# Fitting a minibinder to a LytR/AlgR family response regulator

The surface covered by the binder is a stretch of β-strands and neighboring loops on a LytR/AlgR family response regulator transcription factor from Fibrella. The binder is a 91-residue miniprotein. All structures and binding effects described here come from computation rather than measurement.

Target sequence: MKRVPYKRGEQTFEPENVAYLIGESNYSHVHQVDGEVILSCRNLKWFEDQWPAFVRLHKSALINVNSIAYYATGESNRVVMTDNAELIIARRRVPEVFSLLAAKGITKKEDELAYDDSSSYM

Starting binder: QDLVKILGEKFKDYEPIYKIESNILLALKPVSENESEIYIIDKKTKKILMTIVIADEDTSIEEIKELILASLNYLKKEKGYDIDVEEFLKQ

Modelled complex:
Amino acid sequence: MKRVPYKRGEQTFEPENVAYLIGESNYSHVHQVDGEVILSCRNLKWFEDQWPAFVRLHKSALINVNSIAYYATGESNRVVMTDNAELIIARRRVPEVFSLLAAKGITKKEDELAYDDSSSYM
Amino acid sequence: QDLVKILGEKFKDYEPIYKIESNILLALKPVSENESEIYIIDKKTKKILMTIVIADEDTSIEEIKELILASLNYLKKEKGYDIDVEEFLKQ
């Protein structure tokens, strides 16, 4: 897949090609919808300020609402991405995030039993 | 060294970065007016393991080193690659 710079306000990433971002220090791991992971010199705030379709889950996770499969409650409050990545929602952010995701019509699931919880990723 | 000789013709527009250890090559390619990509390449498979995006005018040499280190640690911890990160730090 060829990357095409934005016409103005130049940056390398097209938001529709990004599934979620994970912050590390002042850098971002950009998880593409195609499964590639690209490291960016920009922090999460840089992307969050430019991309209104992205939702902050905690200090180190910013996700594309359009790449969410569902959100879940139970043993943990989390978002599950279309690639099956599971991302925890910070306790303080849960009411705001759930309200936003519900307003966008995203499916909510209740997880009564931890299906093999020892294999979850973080 | 000459990336075309090592990796093949598809890398003719790439420039090597001279902190190469074990089975890893680092290469740089300008991709826009103000941004470049750094590639971490497996010498044996010739596969790009990870891409790093830097802002040419905003990213210092020290920040580039930090980004490379973060990427090597990610590949080691999350993807299970056998990478001697300590060897890179000695460079």

At the outset, the binder's third strand pairs with the target backbone at Leu39 and Cys41, and its second helix lies against target Tyr27 and Val37. Every mutation is in the binder. Each mutant is built from and compared with the reference, the best design so far.

## Tyrosine in place of Glu37, aspartate in place of Val53, asparagine in place of Ala70

What happens when two strands and the second helix change together?

Prediction: The mutant is a far poorer predicted binder, with no reliable pose. Val53 packs against target Thr12 and Phe13 in the reference, while Glu37 and Ala70 only graze the target. Burying a charge at 53 could be costly, though any of the mutations may contribute.

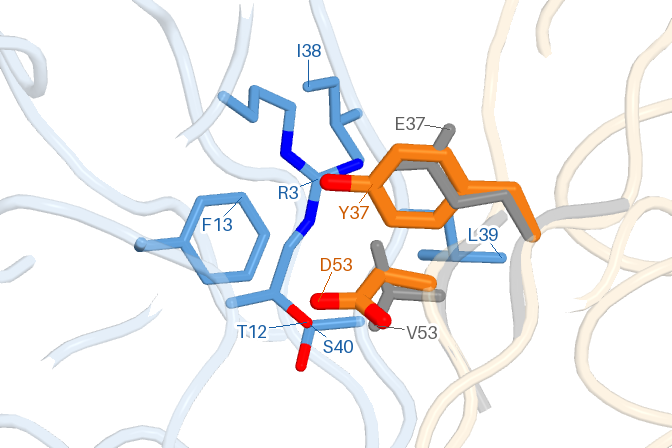
Asp53 and Tyr37 overlaid on the reference pose near target Thr12, Phe13 and Leu39, with old side chains gray, new ones orange and target residues blue. These views use one predicted model apiece and draw its polar contacts as dashes; the discussion ignores those that don't recur across predictions.

## Tyrosine in place of Asp58, lysine in place of Leu67

Can a loop give up a charge while the second helix gains one?

Prediction: The pair is computed to be strongly unfavorable, and no pose is trustworthy. Tyrosine cannot reproduce Asp58's salt bridge to target Arg42. Lysine brings charge where Leu67 nestles against target Tyr27, Leu39 and Cys41, a plausible mismatch.

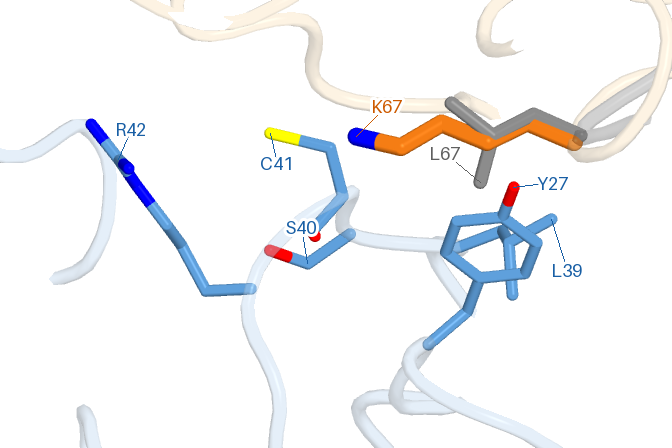
Lys67 overlaid on the reference pose beside target Tyr27, Leu39 and Cys41.

## Threonine in place of Ile52, phenylalanine in place of Leu67

How does a more polar third strand combine with an aromatic helix residue?

Prediction: This is a much poorer predicted binder, lacking a dependable pose. Phenylalanine keeps position 67 hydrophobic, but its ring may fit badly against target Tyr27 and Cys41. Ile52 only brushes target Leu39, so threonine might instead disturb the binder's own packing.

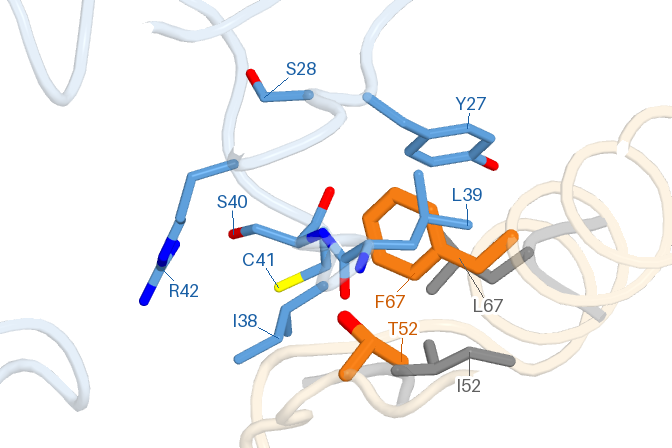
Phe67 and Thr52 overlaid on the reference pose near target Tyr27, Leu39 and Cys41.

## Alanine in place of Glu33, aspartate in place of Glu66

What comes of shortening two acidic residues, in a loop and the second helix?

Prediction: The mutant is a better predicted binder and becomes the reference, carrying both mutations forward. Glu33 has no stable contact, whereas Ala33 grazes target Glu10, so removing the charge may ease repulsion. Asp66 still packs on target Tyr27 but loses glutamate's hydrogen bond, which appears dispensable.

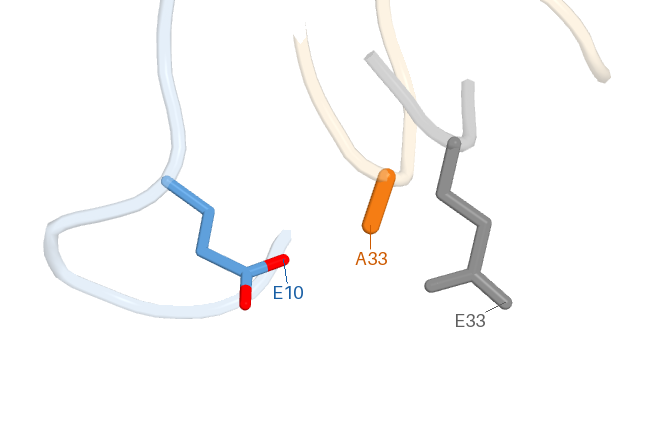
Alanine in place of Glu33, beside target Glu10.

## Isoleucine in place of Ala33, proline in place of Thr51, glycine in place of Glu63

What do these loop, strand and helix mutations do together?

Prediction: They are computed to be highly unfavorable. Pro51 keeps the packing on target Ile38 and a backbone bond to Leu39, Ile33 loses the faint touch on target Glu10, and Gly63 still skims target Tyr27. Binder Met50 even gains packing. The contacts leave the loss unexplained, although proline can strain a strand and glycine loosen a helix.

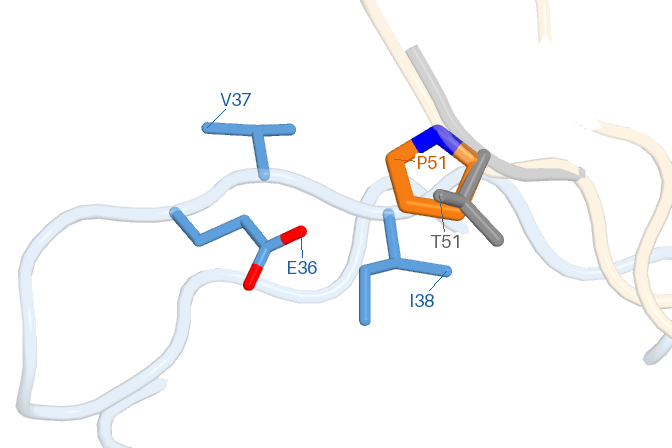
Proline in place of Thr51, near target Val37 and Ile38.

## Leucine in place of Glu35, glycine in place of Val53, phenylalanine in place of Glu63

Can two glutamates turn hydrophobic while the third strand sheds a side chain?

Prediction: The result is a far poorer predicted binder whose placement is unresolved. In the reference, Glu35 hydrogen-bonds to target Thr12 and forms a salt bridge with Arg42; a leucine side chain can do neither. Glycine removes Val53's packing on target Thr12, Phe13 and Ser40. Either loss may outweigh changing Glu63, which hardly reaches target Tyr27.

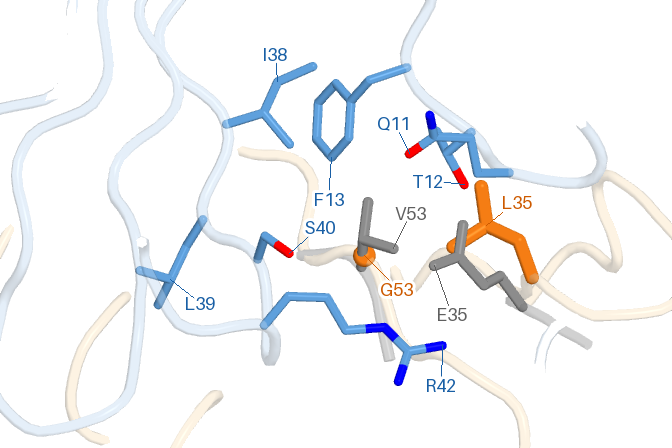
Gly53 and Leu35 overlaid on the reference pose near target Thr12, Phe13 and Arg42.

## Leucine in place of Val31, methionine in place of Thr51, isoleucine in place of Asp66

What does extra hydrophobic bulk bring to a loop, strand and helix?

Prediction: The combination is computed to be very unfavorable, and the pose shifts. Met51 retains threonine's contacts with target Ile38 and Leu39, and binder Ile52 gains packing on Leu39. However, packing fades to a light touch between position 31 and target Thr12, and between 66 and target Tyr27, suggesting a worse fit.

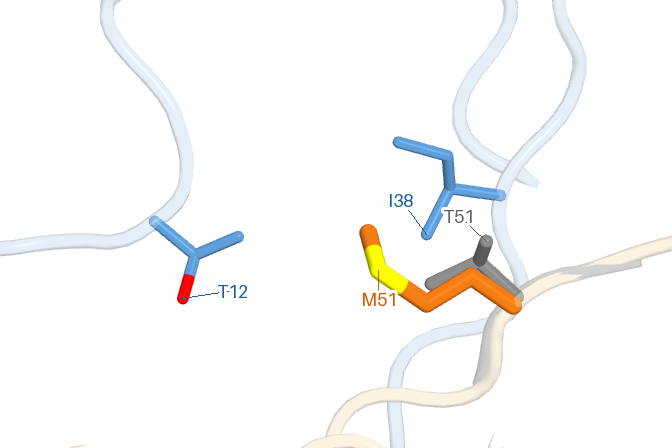
Methionine in place of Thr51, with target Thr12 and Ile38.

## Isoleucine in place of Met50, methionine in place of Ile52, tryptophan in place of Asp58

What if two third-strand residues swap identities and a loop gains a large ring?

Prediction: This mutant is a much poorer predicted binder and adopts a different pose. Trp58 packs on target Tyr6 and Lys7, whereas Asp58 skims Arg42. Ile50 packs on target His29 and Val37, and Met52 on Leu39, replacing faint contacts. Added packing apparently cannot compensate for the rearrangement.

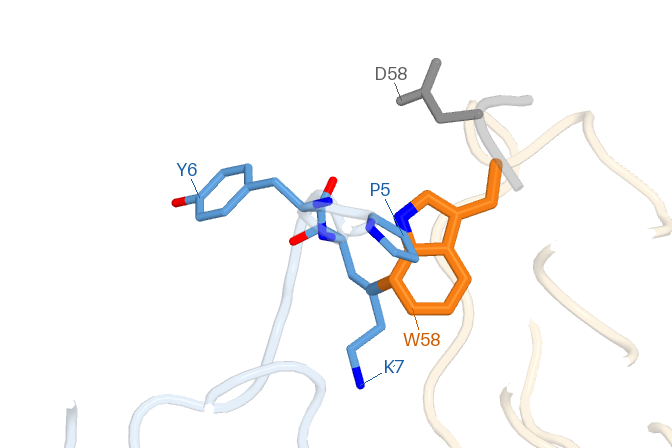
Tryptophan in place of Asp58 near target Pro5, Tyr6 and Lys7, with the old binder overlaid on the new pose.

## Isoleucine in place of Asn34, glutamate in place of Thr51, leucine in place of Val53

How does the third strand take added charge and length, alongside a loop mutation?

Prediction: The set is computed to be strongly unfavorable, leaving no credible pose. Asn34 only grazes the target, but Thr51 and Val53 make the backbone pairing. Both are β-branched, a shape that suits strands, and their replacements are not. Glutamate would also put charge beside target Ile38. The individual effects cannot be separated.

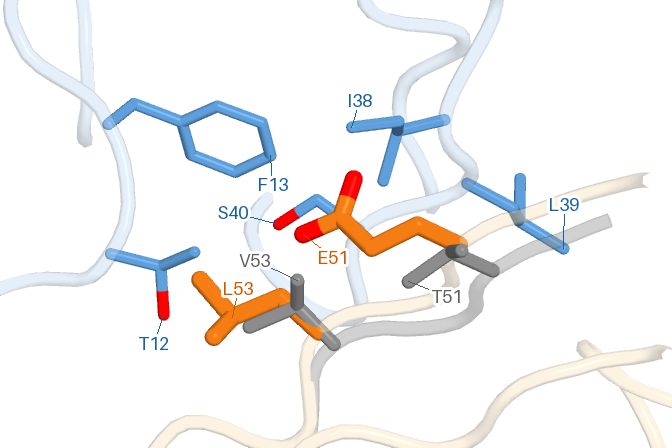
Glu51 and Leu53 overlaid on the reference pose near target Phe13, Ile38 and Leu39.

## Glutamate in place of Asp58, proline in place of Ile61, glycine in place of Ser71

What follows from a longer loop acid and two mutations in the second helix?

Prediction: The mutant is a better predicted binder, and the new reference keeps all three mutations. Glu58 forms a salt bridge with target Arg42, which Asp58 scarcely reaches, while Glu35 gives up its own. The pose shifts, and binder Met50 and Ile52 gain packing on target Val37 and Leu39, respectively. Position 61 remains without steady contact, and 71 still grazes target Leu39. Glutamate's reach is a plausible cause, but is not tested alone.

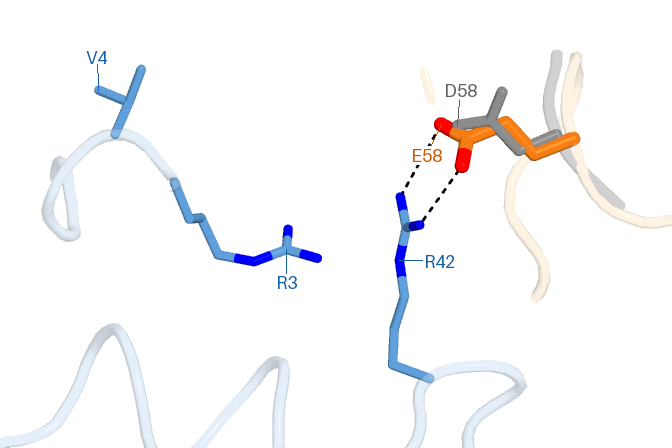
Glutamate in place of Asp58, with target Arg3, Val4 and Arg42.

## Valine in place of Ala27, glutamine in place of Thr51

What do larger side chains do in the first and third strands?

Prediction: The pair is computed to be about neutral, so the reference stays. Position 27 has no lasting contact either way. In a different pose, Gln51 trades packing on target Ile38 for Phe13 and Ser40, hydrogen-bonds to Ser40, and pairs with the backbone of both Leu39 and Cys41. This resembles Val53's role, suggesting that the strand has slid.

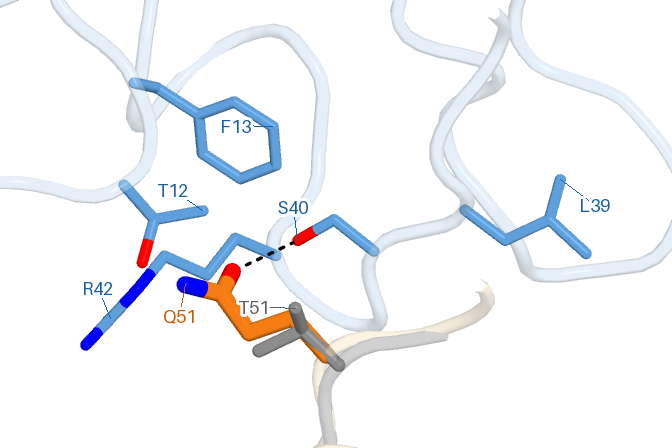
Glutamine in place of Thr51 near target Phe13 and Ser40, with the old binder overlaid on the new pose.

## Isoleucine in place of Leu25, phenylalanine in place of Met50, glutamine in place of Thr51

How does glutamine fare with an aromatic neighbor and a first-strand mutation?

Prediction: This is a comparable predicted binder, and it is not adopted. The pose again differs from the reference, with Gln51 making the same new contacts, which points to glutamine as the cause. Phe50 packs on target Tyr27 and Leu39 instead of Val37 and Leu39. Position 25 stays out of steady contact.

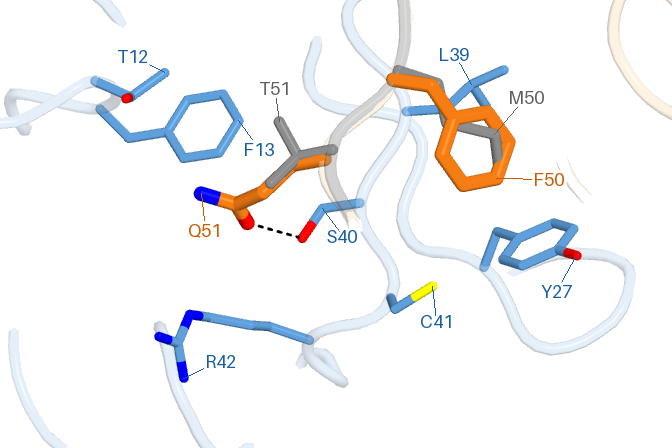
Gln51 and Phe50 near target Phe13, Tyr27, Leu39 and Ser40, with the old binder overlaid on the new pose.

## Glutamate in place of Ile6, phenylalanine in place of Met50

What about the same ring paired with a charge in the first helix?

Prediction: Computed binding is essentially unchanged, as is the reference. Position 6 makes no steady target contact before or after. Phe50 holds target Leu39 but loses Val37, perhaps offset by binder Val31 packing on target Thr12 and Glu35 regaining its salt bridge to Arg42.

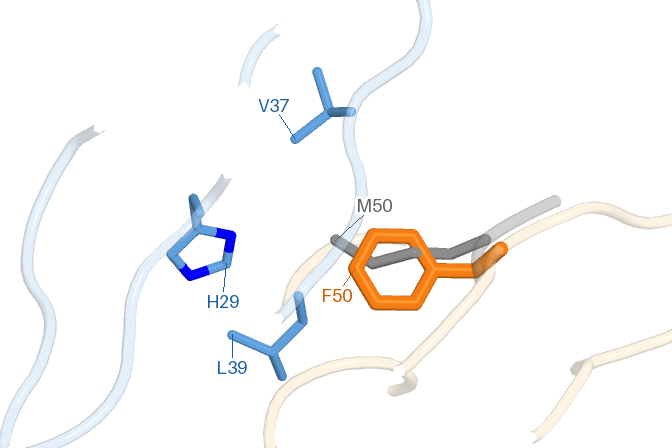
Phenylalanine in place of Met50, with target His29, Val37 and Leu39.

## Glutamate in place of Asn34, methionine in place of Leu72

What comes of an acidic loop residue and a more flexible helix side chain?

Prediction: These mutations are computed to be roughly neutral and are left behind. Neither original residue engages the target steadily, and afterward Glu34 merely skims target Gly9, consistent with the small effect.

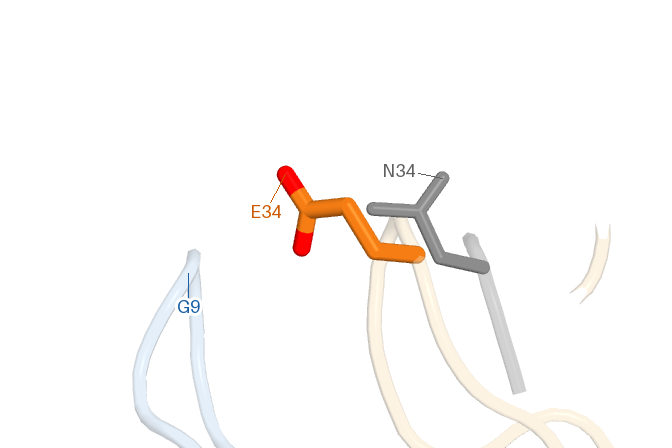
Glutamate in place of Asn34, beside target Gly9.

## Isoleucine in place of Thr51, leucine in place of Ile52, valine in place of Glu63

How do aliphatic replacements fare in the third strand and second helix?

Prediction: The mutant is a poorer predicted binder. Positions 51 and 52 preserve their contacts with target Ile38 and Leu39, but Val63 loses the light touch on target Tyr27. Binder Ala70 takes over from Asp66 against Tyr27, and binder Tyr74 leaves target His29, suggesting a less well seated helix.

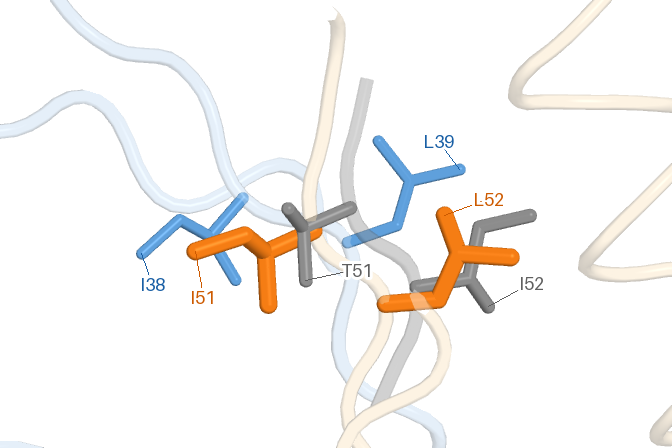
Ile51 and Leu52 beside target Ile38 and Leu39.

## Glutamine in place of Glu35, glutamine in place of Glu37

What happens when two second-strand acids become amides?

Prediction: The outcome is a similar predicted binder, and the reference stands. Gln35 still hydrogen-bonds to target Thr12, though it loses the bond to that residue's backbone and the packing on Gln11. Position 37 still grazes Thr12, while binder Val53 loses packing on target Phe13. Neither charge appears essential.

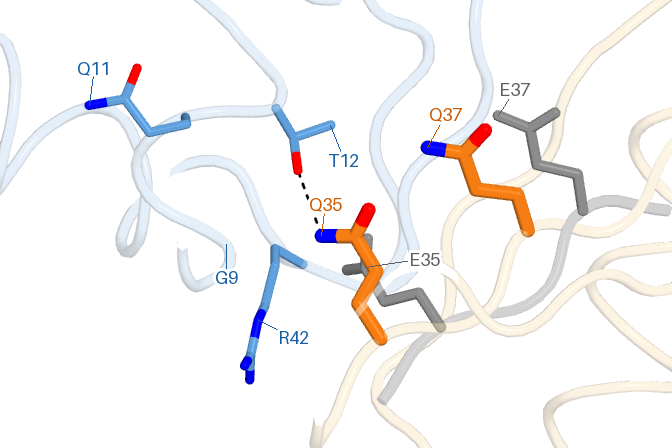
Gln35 and Gln37 near target Gln11, Thr12 and Arg42.

## What this target wants from a binder

The best design combines Ala33, Glu58, Pro61, Asp66 and Gly71. It is a far better predicted binder than the start, with a confidently modelled interface.

Final binder: QDLVKILGEKFKDYEPIYKIESNILLALKPVSANESEIYIIDKKTKKILMTIVIADEETSPEEIKDLILAGLNYLKKEKGYDIDVEEFLKQ

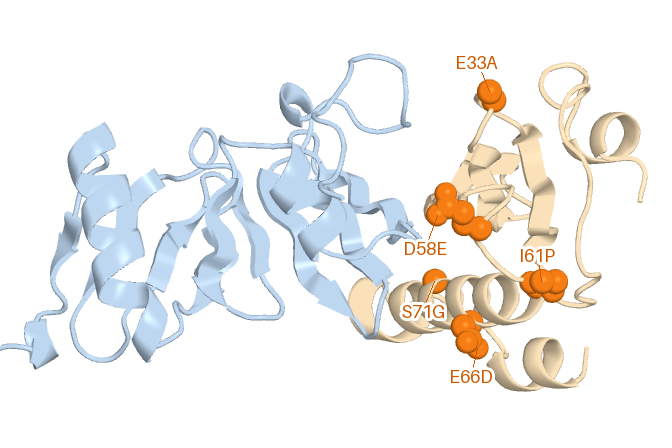
The final complex, with the target pale blue, the binder pale orange and side chains that differ from the start as orange spheres.

The predictions favor a strand paired with the target backbone at Leu39 and Cys41. Binder Thr51 and Val53 supply β-branched side chains against target Ile38, Thr12 and Phe13, while hydrophobic Met50 and Ile52 cover target Val37 and Leu39. Phenylalanine at 50 seems tolerated, as does glutamine at 51 in another pose.

Around this strand, the models favor a hydrogen-bonding side chain at binder position 35 for target Thr12, and a long acid at 58 for target Arg42. On the helix, short Asp66 and aliphatic Leu67 meet target Tyr27, and aromatic Tyr74 covers target His29 and Val37.

The predictions discourage replacing Val53, putting charge or a ring at 67, aromatics at 58, proline or glutamate at 51, and mutations that unseat the helix. Because every mutant combines mutations, each of these preferences remains an inference.